The target is a CYTH domain-containing protein from Paenibacillaceae.

Target sequence: METLFSGYGIEIIERDKKLFIQYDAGEIVDLMIEVEVTEDESIKAQKSDTDAYEVIIKLQNEKRPYNKLNY

Starting minibinder: MSKREQLKQLLRRGDPYKSESVRREALRLLRELAGSKEEAIKVLEEVFDEIAEEKMKRSPVTKLMLEERLPEAKEEYADVLFNA

Predicted starting complex, target first:
Amino acid sequence: METLFSGYGIEIIERDKKLFIQYDAGEIVDLMIEVEVTEDESIKAQKSDTDAYEVIIKLQNEKRPYNKLNY
Amino acid sequence: MSKREQLKQLLRRGDPYKSESVRREALRLLRELAGSKEEAIKVLEEVFDEIAEEKMKRSPVTKLMLEERLPEAKEEYADVLFNA
């Protein structure tokens, strides 16, 4: 596992030749999750907090599968 | 640990939308912290604001996700706790 980026409240990691974004998806509850992303999504999410937010909104609108990281 | 801090930790660790036990415990703590439903709602709103501010301060992405949602999310949270 390798951390490729950490900033804006997100992390992007590489694991088993796949890319994941890790972020807190909870409003009040702390709900850390990870979602597999494409290379283009990873690059965009690293550009700025606004771009990272846009990527996350896309993931949520698609209801992309995710893993819980805590609790 | 104070009852207010217990409530804050409870809501950060559990979701009353998904757990009736979290909802019941949150209501129990609110009844101990407030002498009326109106006062309980104000306490909840203060705790909500405190948690949201802490999370947004640590994370620009969280701030972007929450800032337009905060008034509505607070109302929804109160509805789940007091009217579900």

All structures and binding effects below were predicted by computation, and none was measured.

Trial 1 changed the binder's L to H at position 66 and A to N at position 73, both in helix 4. L66 had rested against target E27, which A73 only grazed. The predicted effect on binding was a severe impairment, so the starting design remained the reference, the best design so far. The variant could not be placed reliably on the target, and neither mutation could be singled out.

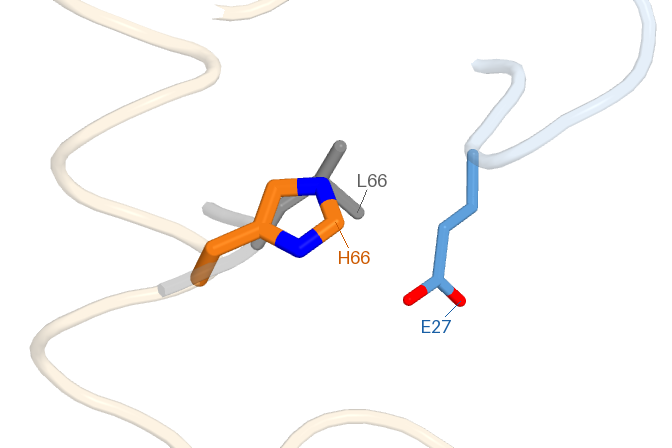
L to H at position 66 near target E27, with the old side chain in gray, the new one in orange and the target in blue. Throughout, dashed lines are the polar contacts of just the one model drawn; the text goes by what most predictions agree on, which may be fewer bonds.

Trial 2 changed S to M at position 59, a loop residue that hydrogen-bonded to the backbone of target Y8. Computed binding deteriorated sharply versus the reference. No dependable bound structure emerged, but methionine lacks serine's hydroxyl and may have been too long to sit so near the target backbone.

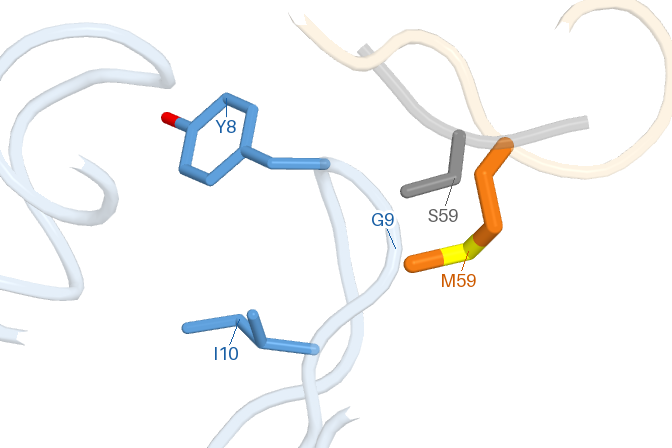
S to M at position 59, overlaid on the earlier design's pose beside target Y8, G9 and I10.

Trial 3 changed V to H at position 61 in helix 4. The valine lay against target Y8 and I10 and shared a backbone hydrogen bond with Y8. With histidine built in, the binder was predicted to be a far looser partner. Its placement was uncertain, though a larger, polar ring plausibly fitted this greasy spot poorly and held the backbones apart.

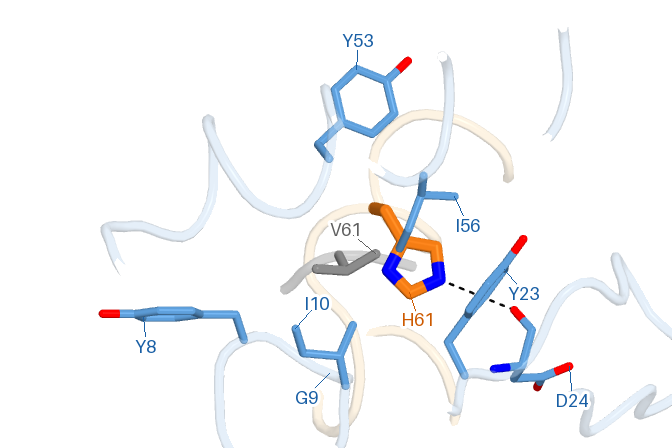
V to H at position 61, with target residues including Y8, I10 and Y53.

Trial 4 changed F to I at position 48, where helix 3 met target I28. This seemed to help predicted binding, and the variant became the reference. Isoleucine kept the I28 contact, while binder L66 lost its contact with target E27. A compact, branched side chain may have fitted against I28 more comfortably than a flat ring.

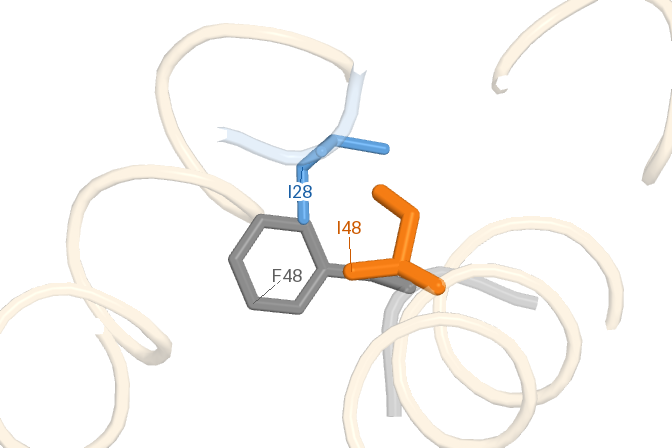
F to I at position 48 beside target I28.

Trial 5 changed K to R at position 55 in helix 3. The lysine formed salt bridges with target D24 and D30 and hydrogen bonds to the backbone of E27 and V29. The forecast was impaired binding, and lysine stayed. Arginine kept the salt bridges but bonded to the backbone of target I28 in place of V29. Its broad charged group probably suited this loop less well than lysine's compact tip.

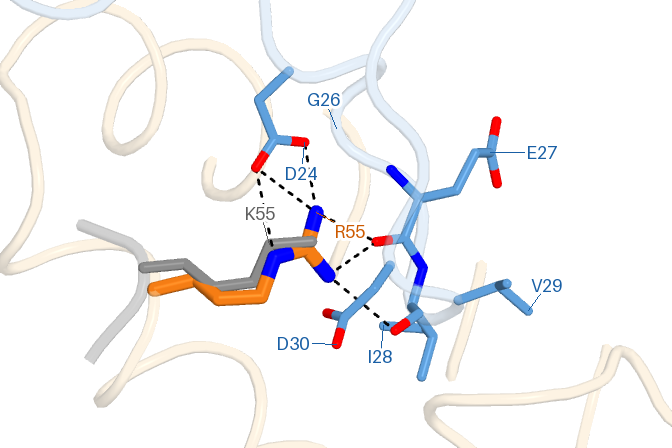
K to R at position 55, with target D24 and G26 through D30.

Trial 6 changed A to I at position 73, where alanine only just reached target I28. Modelled binding improved over the reference, and I73 was carried forward with I48. The new side chain settled against target I28, likely burying more of this hydrophobic loop residue than a methyl group could.

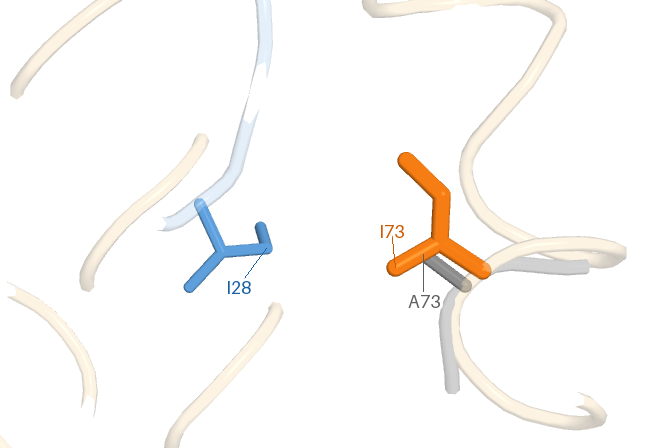
A to I at position 73 beside target I28.

Trial 7 combined S to W at position 59 with M to Y at position 65. The serine bonded to target Y8's backbone, while the methionine, in helix 4, touched target Y23, A25, G26, Y53 and I56. The result was expected to be a much looser partner and was dropped. W59 touched target G9, D24 and M32 but lost the hydrogen bond, and Y65 kept only Y53. Either loss could have been responsible.

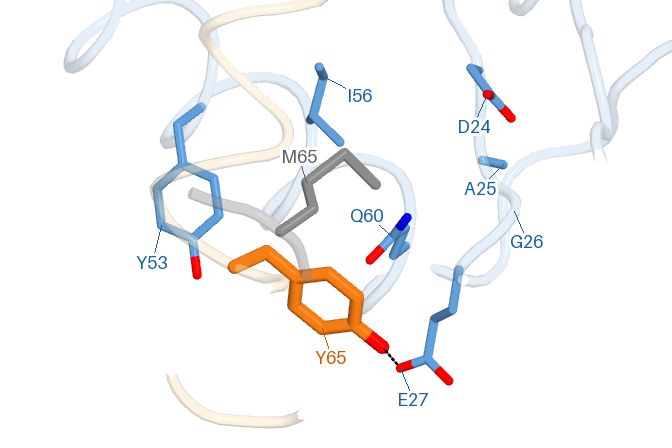
M to Y at position 65, with target residues including A25, G26, Y53 and I56.

Trial 8 changed I to W at position 48, replacing a side chain that leaned on target I28. This appeared to hurt computed binding badly. Tryptophan still touched I28, while binder M65 lost its contact with target Y23. The contacts hardly explained so large a drop, but the bulky ring may have disturbed packing around helix 3.

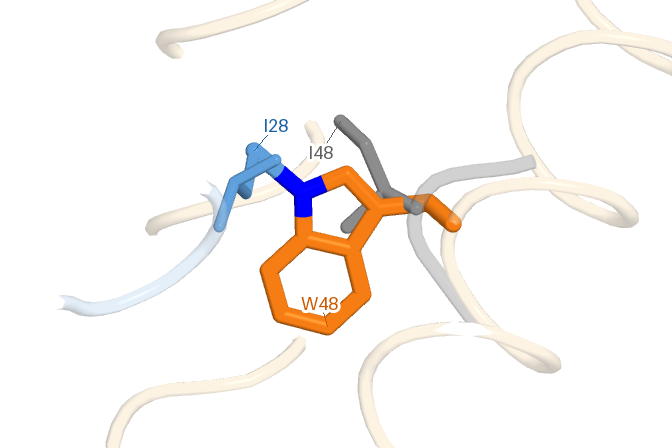
I to W at position 48 beside target I28.

Trial 9 paired P to M at position 60 with I to W at position 73. The proline, at the start of helix 4, touched target Y8 and D49, and the isoleucine touched target I28. The prediction was a major impairment. M60 met target D49 and T50 but not Y8, W73 spread over target E27 and I28, and binder V61 lost its backbone hydrogen bond. A weakened hold on target Y8 was a plausible cause, though either mutation could have contributed.

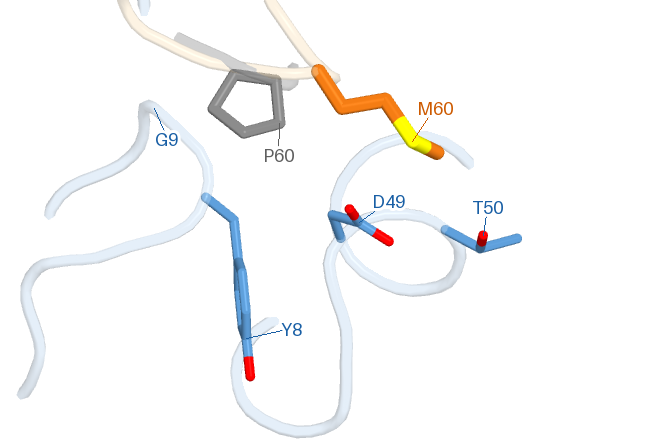
P to M at position 60, with target Y8, G9, D49 and T50.

Trial 10 combined K to R at position 55 with L to E at position 64. The lysine engaged target D24, D30 and the backbone between them, while the leucine, in helix 4, lay on target Y53. Predicted binding fell far below the reference. R55 kept the salt bridges with altered backbone bonds, and E64 still touched Y53. Arginine alone had cost less on an earlier reference, suggesting that a charge against the aromatic ring added a penalty.

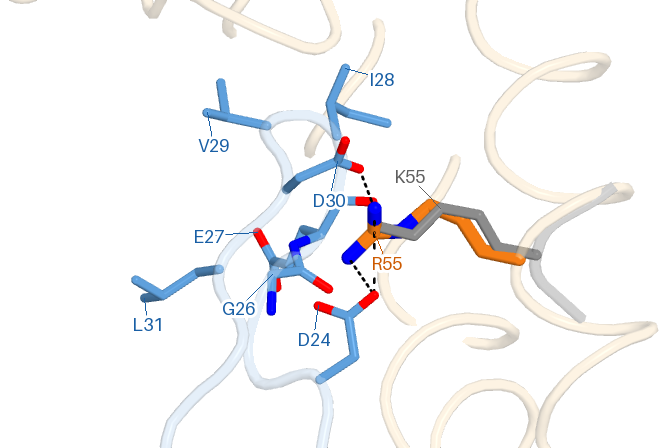
K to R at position 55, with target residues including D24, G26, E27 and D30.

Trial 11 changed L to A at position 66, where leucine now only brushed target G26 and E27. With alanine there, the binder was modelled as a looser partner. A66 did contact target E27, but binder K55 traded its backbone bond to E27 for one to G26. Leucine's bulk may have supported the surrounding binder structure.

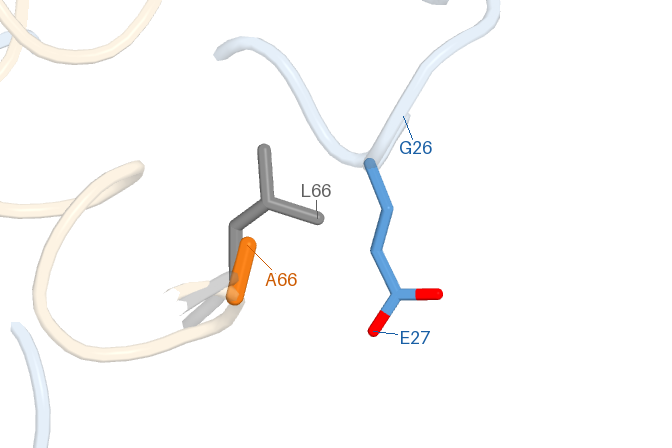
L to A at position 66 near target G26 and E27.

Trial 12 joined K to Y at position 18 with I to W at position 48. The lysine sat in a binder loop near the similarly charged target K68, and the isoleucine touched target I28. Together the mutations seemed to do predicted binding great harm. Y18 made no lasting target contact, W48 stayed on I28, and binder M65 lost target Y23 and A25. Tryptophan was the likelier cause, having fared very poorly alone.

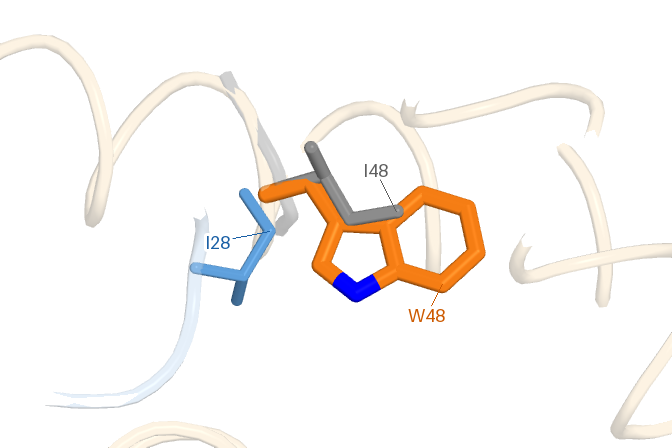
I to W at position 48, shown with target I28.

Trial 13 changed L to P at position 66, at the fringe of target G26 and E27. The computed effect was a severe impairment. Proline made no steady target contact, the binder shifted, and its I48 came away from target I28. Lacking a backbone NH, proline probably distorted helix 4.

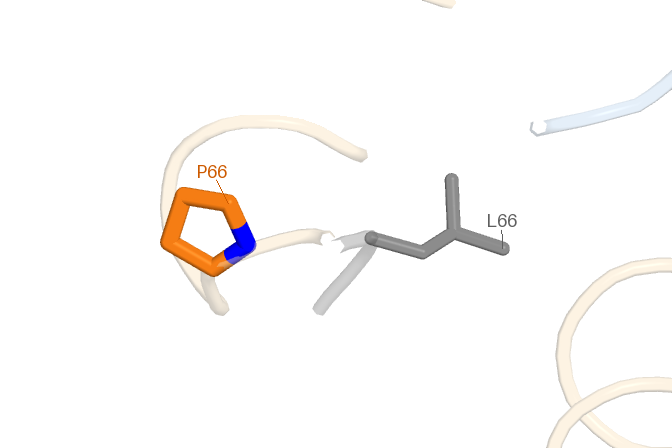
L to P at position 66, with the old binder overlaid on the new pose and no target residue near enough to draw.

Trial 14 changed S to N at position 59, the hydrogen-bond partner of target Y8's backbone. Modelled binding deteriorated versus the reference. Asparagine touched target G9 but did not reproduce the bond. Polarity alone was apparently insufficient, and serine's short reach likely mattered too.

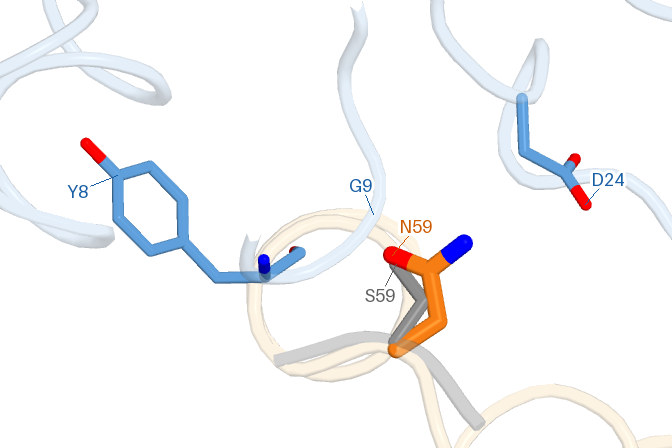
S to N at position 59, with target Y8, G9 and D24.

Trial 15 changed L to T at position 66, again replacing light contact with target G26 and E27. The binder was predicted to become a much looser partner. Threonine only skimmed G26, and binder K55 lost its bond to target V29. Threonine favors helices less than leucine or alanine does, so helix stability could explain why it, like proline, cost more than alanine.

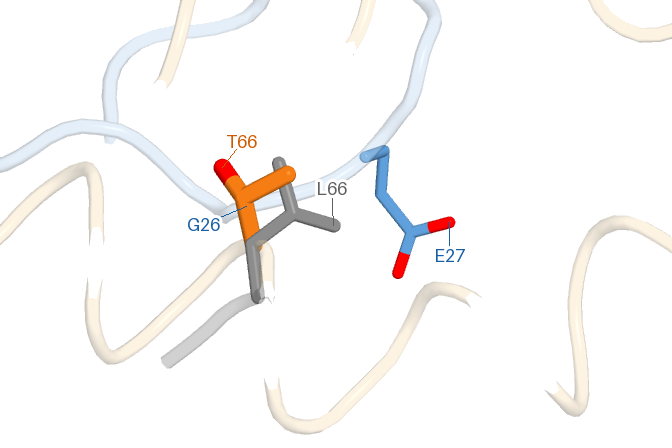
L to T at position 66 near target G26 and E27.

Trial 16 combined Y to R at position 17, in a loop, with E to F at position 45, in helix 3. Neither original residue touched the target consistently. The pair appeared to help computed binding, and both entered the reference. R17 formed a salt bridge with target E27, as did binder R69, and the acidic binder D15 no longer sat close to E27. F45 made no steady target contact. Better charge matching was the likely reason, although neither mutation was tried alone.

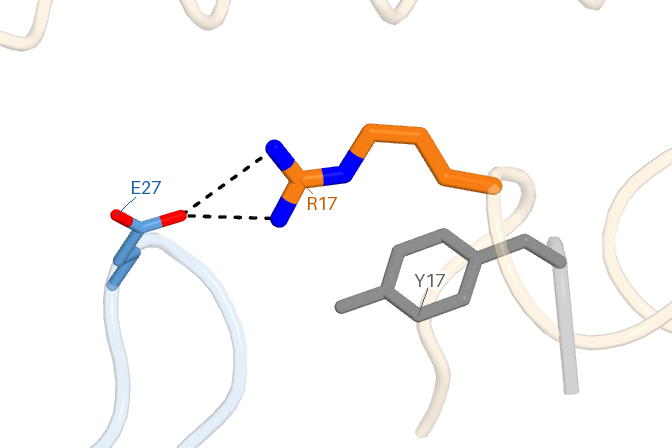
Y to R at position 17 beside target E27.

Trial 17 paired L to F at position 64 with L to P at position 66. L64 had touched target D49 and Y53, and L66 target E27. The predicted outcome was a large impairment. F64 met target Y53 and I57, P66 had no stable target contact, and binder R17 lost its salt bridge. Proline's earlier result made it the main suspect, leaving phenylalanine's own effect unknown.

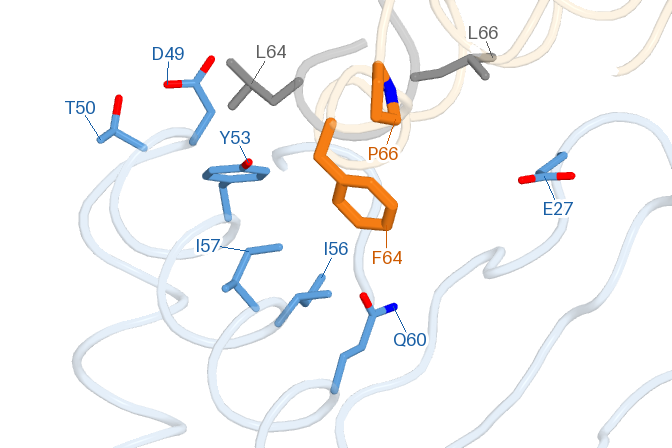
L to F at position 64 and L to P at position 66, with target residues including E27, D49, Y53 and I57.

The best design was that of trial 16, predicted to bind far better than the start. It carried Y to R at position 17, E to F at position 45, F to I at position 48 and A to I at position 73.

Final sequence: MSKREQLKQLLRRGDPRKSESVRREALRLLRELAGSKEEAIKVLFEVIDEIAEEKMKRSPVTKLMLEERLPEIKEEYADVLFNA

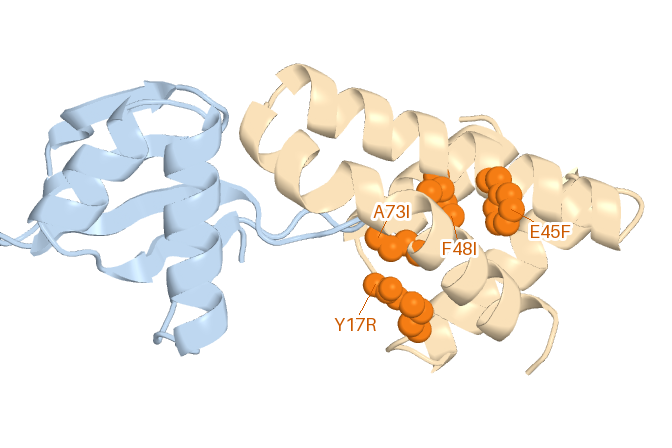
The final complex, with the target in pale blue, the binder in pale orange and side chains that differ from the start as orange spheres.

The predictions favored a binder that matched both the charged and the greasy parts of the target's D24 to D30 stretch. Binder K55 tied together target D24, D30 and the loop backbone, binder R12 held D30, and binder R17 and R69 paired with E27. Target I28 was covered by binder I48, I51, I73 and Y77, with isoleucine preferred over aromatic rings at position 48 and over alanine at position 73.

Around target Y8, they favored a close approach by the binder's small, hydrogen-bonding S59 and compact P60 and V61. Hydrophobic binder L64 and M65 covered target Y53, and leucine fared best at position 66 despite its modest contacts. They argued against larger residues at binder positions 59 and 61, arginine at 55, tryptophan at 48, and small or helix-disrupting residues at 66.